Reshaping a minibinder against a Clp protease

The target, a Clp protease sequence from Pseudonocardiales that may represent a single domain, is: MFERFTKSARETVTHAQQEARDRKHGHIGTEHLLVALFNVPHGVAAEVLDELGVTKADIDADIERAVGACPGLSDRDSEALRTIGINLDEVRRQIEDVFGPGALDRGSDRHRRRRGSREKGGPGRMPFTPRSKKALELSLRQAINIGDNYIGTEHLLLGLLTASDSLACELLNARGVTLEAAKTAITGRQRGAAGA

The starting design, an 88-residue minibinder, is: ENEFLIAFLAFLSALIELEDEEDDDDFDDFWDIFFAFPLSGGEDEELEEELEDLFEDIIEGFEMSPEMMEFRSEFNELMSFFRRARRQ

All structures and binding effects here are computed rather than measured, and the predictions may be mistaken.

The site combines helical target residues, including Lys133, Leu136, Glu137, Leu140, Arg141 and Ile144, with loops around Phe5, Phe128 and Asn149. The binder meets it mainly with the first two of its four helices. Each step tests one or more swaps on the current lead, the best design so far, and is judged against it.

The first step, p.Asn2Leu/p.Phe8Tyr/p.Ile16Lys, is predicted to reduce binding sharply. The variant has no reliable bound arrangement, so only the old contacts offer clues. Binder Asn2, in a loop, rests against target Asn149. In helix 1, Phe8 lies against target Phe5 and Leu140, and Ile16 against target Lys133 and Glu137. Tyrosine could push a hydroxyl into a nonpolar patch, and lysine could be repelled by target Lys133, but the effects cannot be separated.

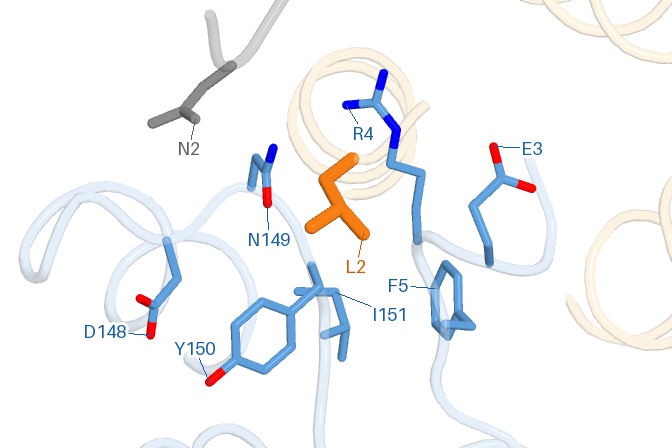
The p.Asn2Leu swap, overlaid on the earlier pose near target Asn149 and Tyr150, with the old side chain gray, the new one orange and target residues blue. Each close-up shows one of several predicted models, with close polar atoms joined by dashes; the text counts only contacts that most of the models share.

The model says that p.Glu19Met/p.Asp32Ser/p.Asp57Pro greatly weakens the interface. Again it cannot place the binder with confidence. Binder Glu19 in helix 1 and Asp32 in helix 2 form salt bridges with target Lys133 and Arg125 respectively, which uncharged replacements cannot maintain. Binder Asp57 only grazes target Arg115, but proline lacks a backbone amide hydrogen and may disrupt helix 3.

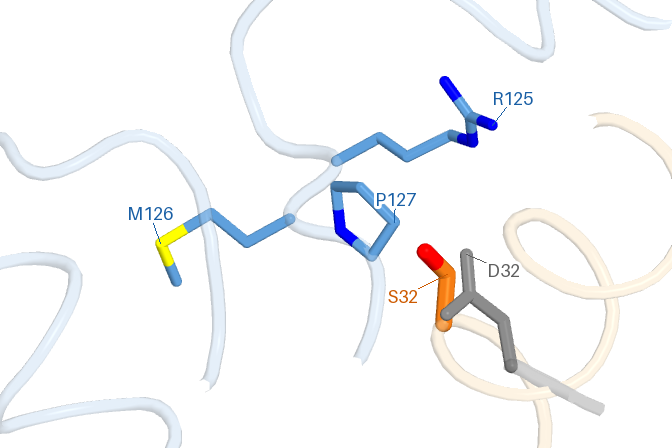
The p.Asp32Ser swap, overlaid on the earlier pose beside target Arg125, Met126 and Pro127.

With p.Leu9Phe/p.Asp24Glu, the binder is expected to hold the target less avidly. In helix 1, Phe9 touches the same target residues as leucine: Glu137, Leu140, Arg141 and Ile144. However, the binder shifts, and its Ser13 loses a hydrogen bond to target Arg141, perhaps because the ring needs more room. The loop swap at binder position 24 gives up only a marginal contact with target Arg112.

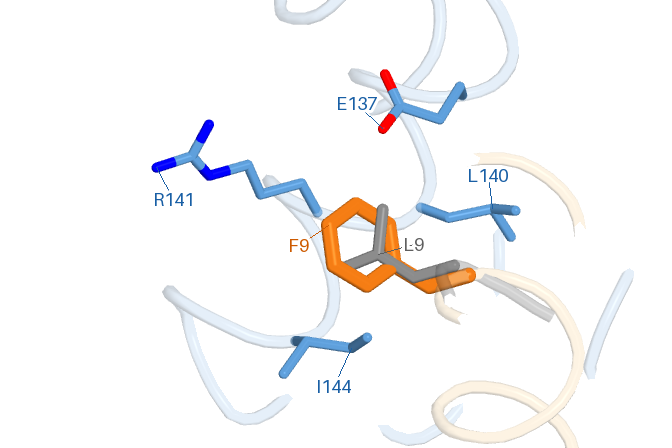
The p.Leu9Phe swap among target Glu137, Leu140, Arg141 and Ile144.

Consider p.Phe8Gln/p.Ser73Glu/p.Phe81His, which worsens predicted binding. Binder Gln8 leaves target Phe5 and Leu140 to touch target Met1 and hydrogen bond to its backbone. The binder moves, gaining some packing elsewhere but losing the bond from its Ser13 to target Arg141. Lost aromatic packing is a plausible cause, although the helix 4 swaps, which make no lasting target contact, could affect the fold.

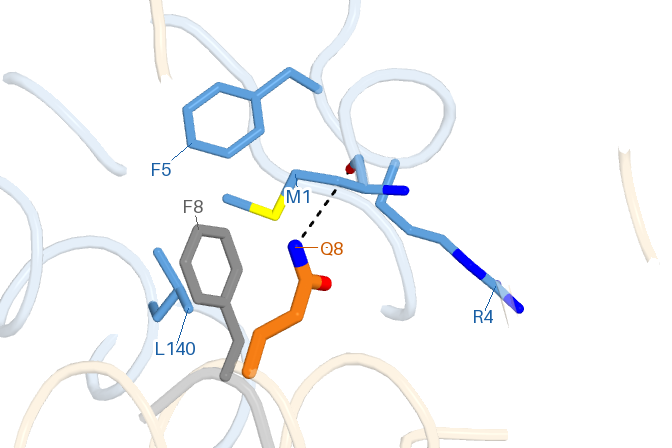
The p.Phe8Gln swap near target Met1, Phe5 and Leu140.

As for p.Asp25Pro/p.Trp31Phe/p.Phe34Tyr, the binder ends up binding far worse in the model. No dependable complex emerges. All these positions lie in helix 2, where Asp25 touches target Arg114, Trp31 leans on target Lys133, and Phe34 has no stable target partner. The old contacts do not reveal which swap is responsible.

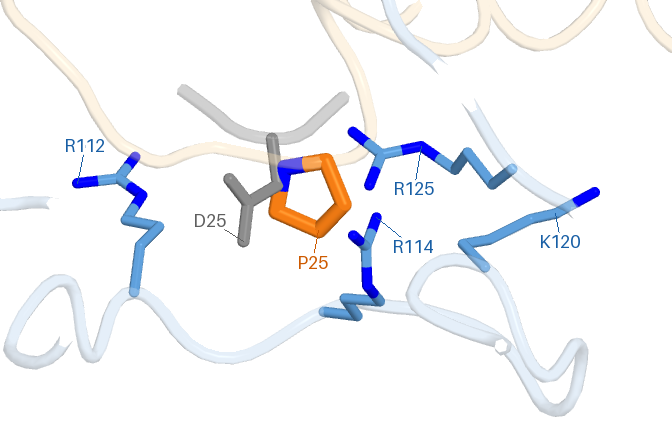
The p.Asp25Pro swap, overlaid on the earlier pose near target Arg112, Arg114 and Arg125.

Should p.Pro38Val be made, recognition of the target is predicted to improve. Binder Pro38, in helix 2, only brushes target Phe2, and valine makes no persistent target contact at this stage. The benefit therefore seems indirect: restoring a backbone hydrogen bond donor may let the helix settle differently. The binder does shift, bringing its Ile6 against target Ile144. This variant becomes the current lead.

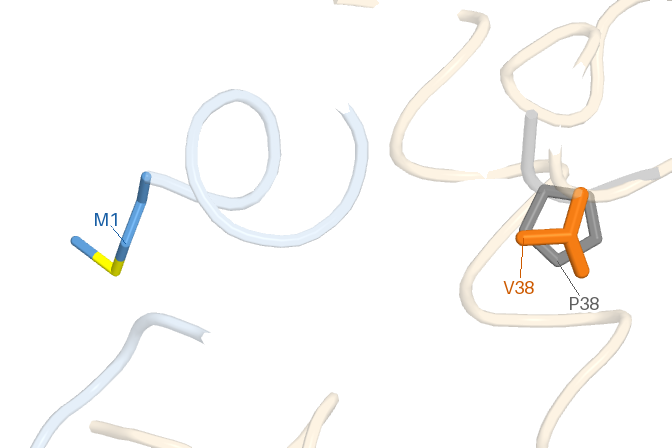
The p.Pro38Val swap, with target Met1 nearby.

What p.Leu5Phe/p.Leu9Trp does to predicted binding is reduce it drastically. The binder's placement becomes uncertain. In the current lead, binder Leu5 fits among target Phe5, Ile144, Asn149, Tyr150 and Ile151, while Leu9 covers the adjoining patch one helical turn away. Enlarging both probably overfills a close fit, consistent with the earlier result for phenylalanine at position 9.

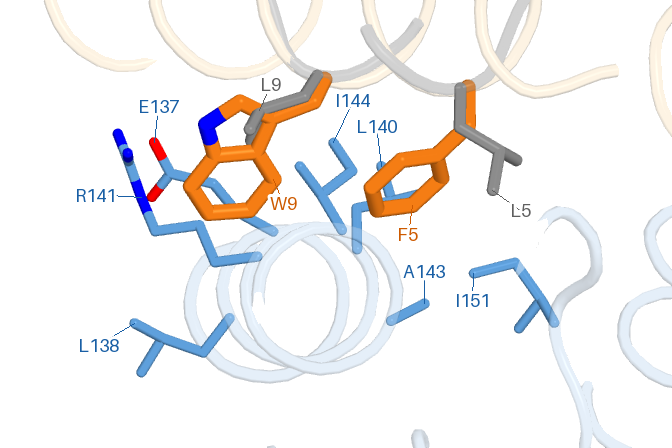
The p.Leu5Phe/p.Leu9Trp swaps, overlaid on the earlier pose near target Leu140, Arg141, Ile144 and Ile151.

According to the model, p.Phe8Gln on its own severely weakens the interface. Binder Gln8 still touches target Leu140, but contact with target Phe5 disappears and the binder moves. Here the effect belongs to a single swap, and it suggests that a flexible polar amide is a poor substitute for a ring between these hydrophobic residues.

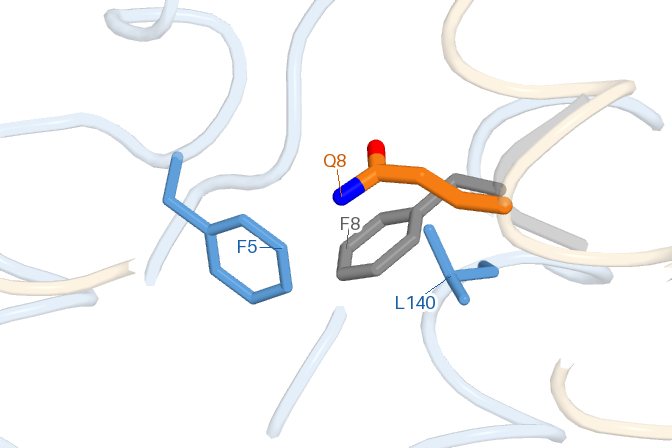
The p.Phe8Gln swap beside target Phe5 and Leu140, with the old binder overlaid on the new pose.

With p.Asn2Gln/p.Asp25Pro/p.Asp26Leu, the binder may well bind more avidly, the prediction indicates. Where binder Asn2 simply rests on target Asn149, the longer Gln2 hydrogen bonds to the backbone of target Ile144 and Asp148 and lies against Ile144 and Gly147. That reach is an attractive explanation, though not an isolated one. Binder positions 25 and 26 now lack lasting target contacts with either the old or the new residues, and Pro25 is evidently tolerated in this setting. All three swaps are carried forward.

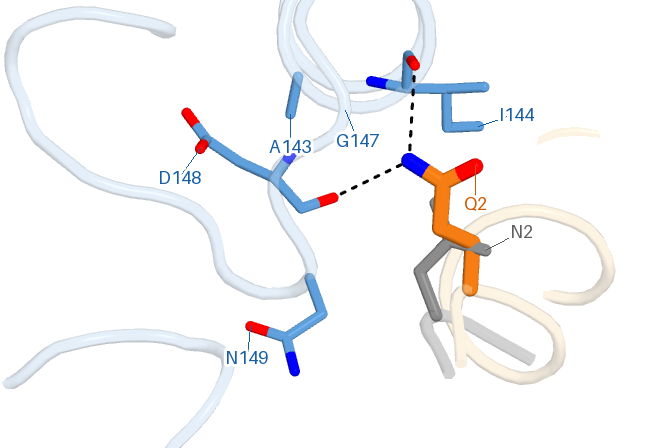
The p.Asn2Gln swap beside target Ile144, Gly147, Asp148 and Asn149.

Consider next p.Leu5Asp/p.Trp31Tyr/p.Phe35Glu, which is computed to make binding much worse. The model offers no trustworthy pose. Binder Leu5 sits against target Ile144, Tyr150 and Ile151, and binder Phe35, in helix 2, against target Phe128 and Leu136. Carboxylates at these positions would have to shed water to enter largely nonpolar surroundings, a likely penalty. The effect of replacing binder Trp31 beside target Lys133 cannot be distinguished.

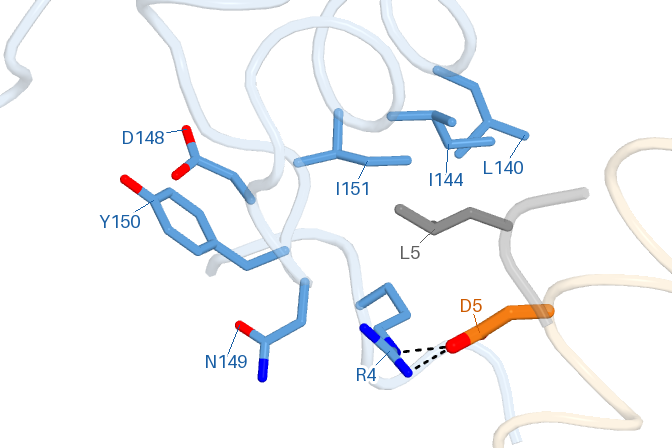
The p.Leu5Asp swap near target Ile144, Asn149, Tyr150 and Ile151.

As for p.Ile16Leu/p.Asp29Glu/p.Asp32Asn, the modelled binder ends up binding about as well as before. Binder Leu16 retains contact with target Lys133 and Glu137 and adds Lys134. In helix 2, positions 29 and 32 both lose salt bridges to target Arg125, but Asn32 still touches that residue and gains a hydrogen bond to the backbone of target Met126. Either the changes offset one another or those salt bridges contribute little. The current lead is unchanged.

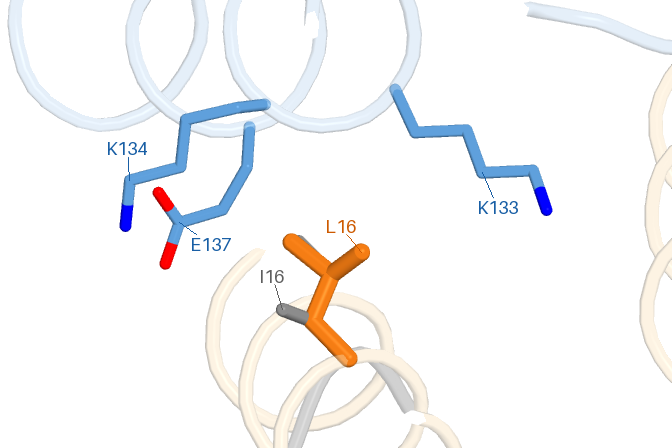
The p.Ile16Leu swap near target Lys133, Lys134 and Glu137, with the old binder overlaid on the new pose.

Should p.Trp31Phe/p.Asp32Asn/p.Leu39Val be made, the prediction is that recognition will improve. Binder Trp31 touches only target Lys133, whereas the smaller Phe31 also reaches target Phe128 and Leu136. Binder Asn32 trades the salt bridge with target Arg125 for a hydrogen bond to the Met126 backbone and contact with Phe128. Binder Val39 keeps its packing on target Val13 but gives up that on Arg10. Helix 2 appears to fit the hydrophobic patch better, although no single swap can take the credit. The variant becomes the current lead. Both Pro25 and Phe31 are now accepted, so the earlier loss with them may reflect Tyr34 or the different background.

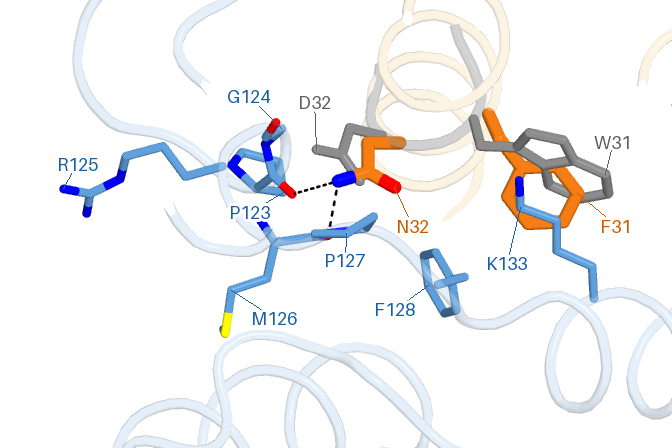
The p.Trp31Phe/p.Asp32Asn swaps near target Arg125, Met126, Phe128 and Lys133, with the old binder overlaid on the new pose.

What p.Gly41His/p.Glu50Lys/p.Asp53Gln is expected to do to binding is reduce it. In a binder loop, His41 gains contact with target Glu3 and Arg10, including a hydrogen bond to the latter. Yet Gln53 in helix 3 loses the salt bridge to target Arg118, and the backbone of binder Glu1 loses its bond to target Arg4. Binder position 50 stays out of regular contact. These losses, or reduced negative charge near an arginine-rich target segment, may outweigh the new bond.

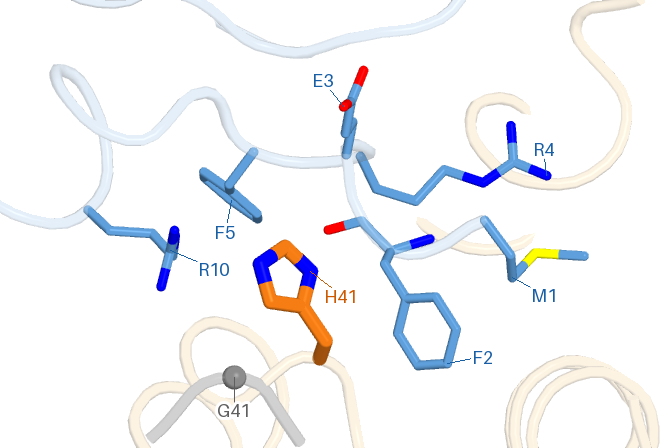
The p.Gly41His swap near target Phe2, Glu3 and Arg10.

The model says that p.Glu1Ser/p.Phe35Met strengthens the interface. By this point binder Phe35 contacts only target Leu136, while Met35 reaches target Val13, Phe128 and Leu136. A flexible nonpolar chain may follow this surface better than a rigid ring. Binder Ser1 loses the backbone hydrogen bond to target Arg4 and only skims Arg4 and Asn149, so methionine is the likelier contributor. Both swaps enter the current lead.

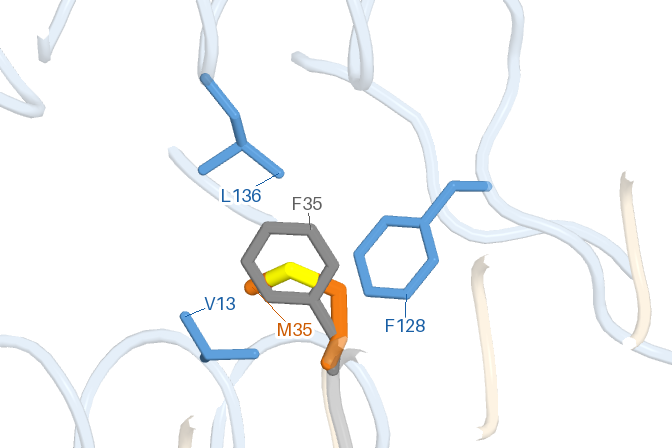
The p.Phe35Met swap among target Val13, Phe128 and Leu136.

With p.Ile16Leu/p.Asp29Glu/p.Ile33Thr, the binder is predicted to bind much as before. Binder Leu16 lies against target Lys133 and Glu137 just as isoleucine does, again suggesting that either serves. Positions 29 and 33 in helix 2 make no sustained target contact before or after. Binder Glu19 loses some packing against target Lys133, and the swaps are not kept.

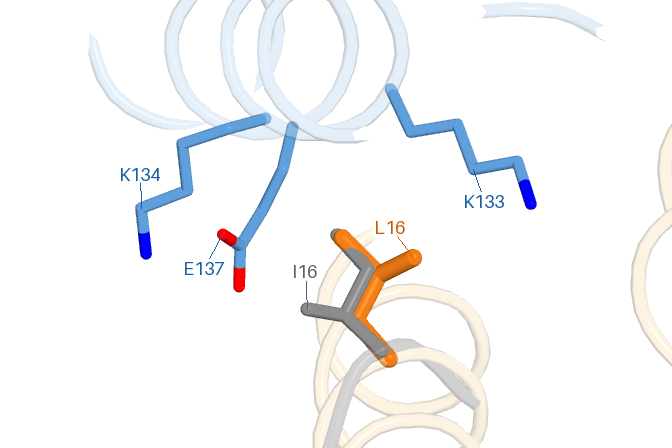
The p.Ile16Leu swap beside target Lys133, Lys134 and Glu137.

Consider p.Gly61Glu/p.Ser80Gly, which leaves computed binding essentially alone. These binder positions, in helices 3 and 4, engage the target with neither the old nor the new residues, which fits the lack of effect. The current lead stands.

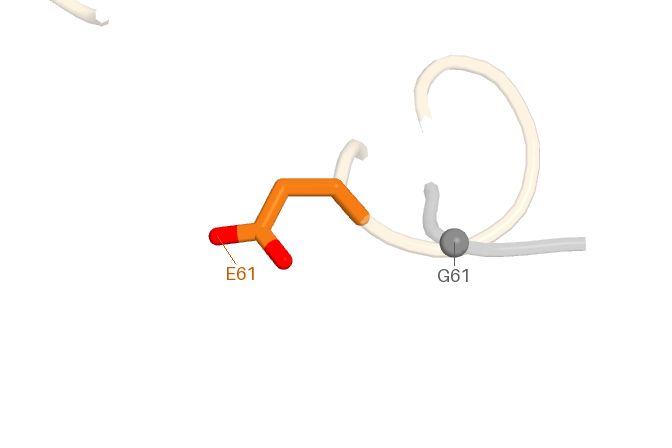
The p.Gly61Glu swap, with no target residue close enough to be drawn.

The best design overall carries p.Glu1Ser/p.Asn2Gln/p.Asp25Pro/p.Asp26Leu/p.Trp31Phe/p.Asp32Asn/p.Phe35Met/p.Pro38Val/p.Leu39Val. It is predicted to bind far better than the starting design, with a confidently modelled interface in which binder Val38 now also touches target Phe5.

Its sequence is: SQEFLIAFLAFLSALIELEDEEDDPLFDDFFNIFMAFVVSGGEDEELEEELEDLFEDIIEGFEMSPEMMEFRSEFNELMSFFRRARRQ

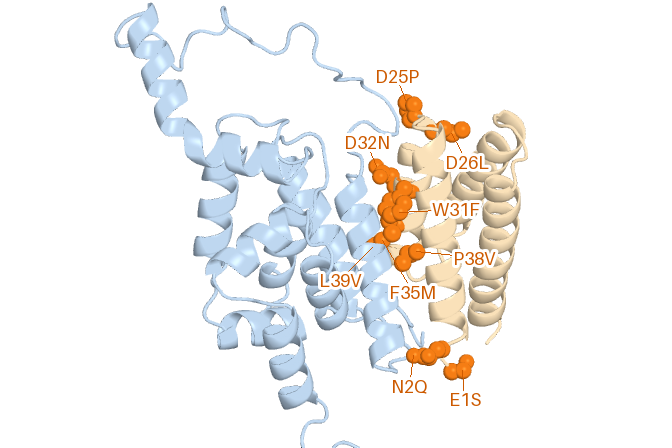
The whole final complex, with the target pale blue, the binder pale orange and side chains that differ from the start as orange spheres.

The predictions favor a closely fitted hydrophobic face on helix 1: binder Leu5 and Leu9 around target Ile144, Phe8 against target Phe5 and Leu140, and isoleucine or leucine at position 16 beside target Lys133 and Glu137. On helix 2 they favor binder Phe31 and Met35 over target Phe128 and Leu136, with valine rather than proline at position 38. Around this core, the preferred design uses the amides of Gln2 and Asn32 to hydrogen bond to the target's backbone, Ser13 to bond with target Glu137 and Arg141, and the acidic Glu19 and Asp28 to pair with target Lys133.

The clearest thing to avoid is glutamine in place of binder Phe8. On the less direct evidence of combined swaps, the predictions also disfavor aromatic bulk at binder positions 5 and 9, negative charge at 5 and 35, and proline within helix 3.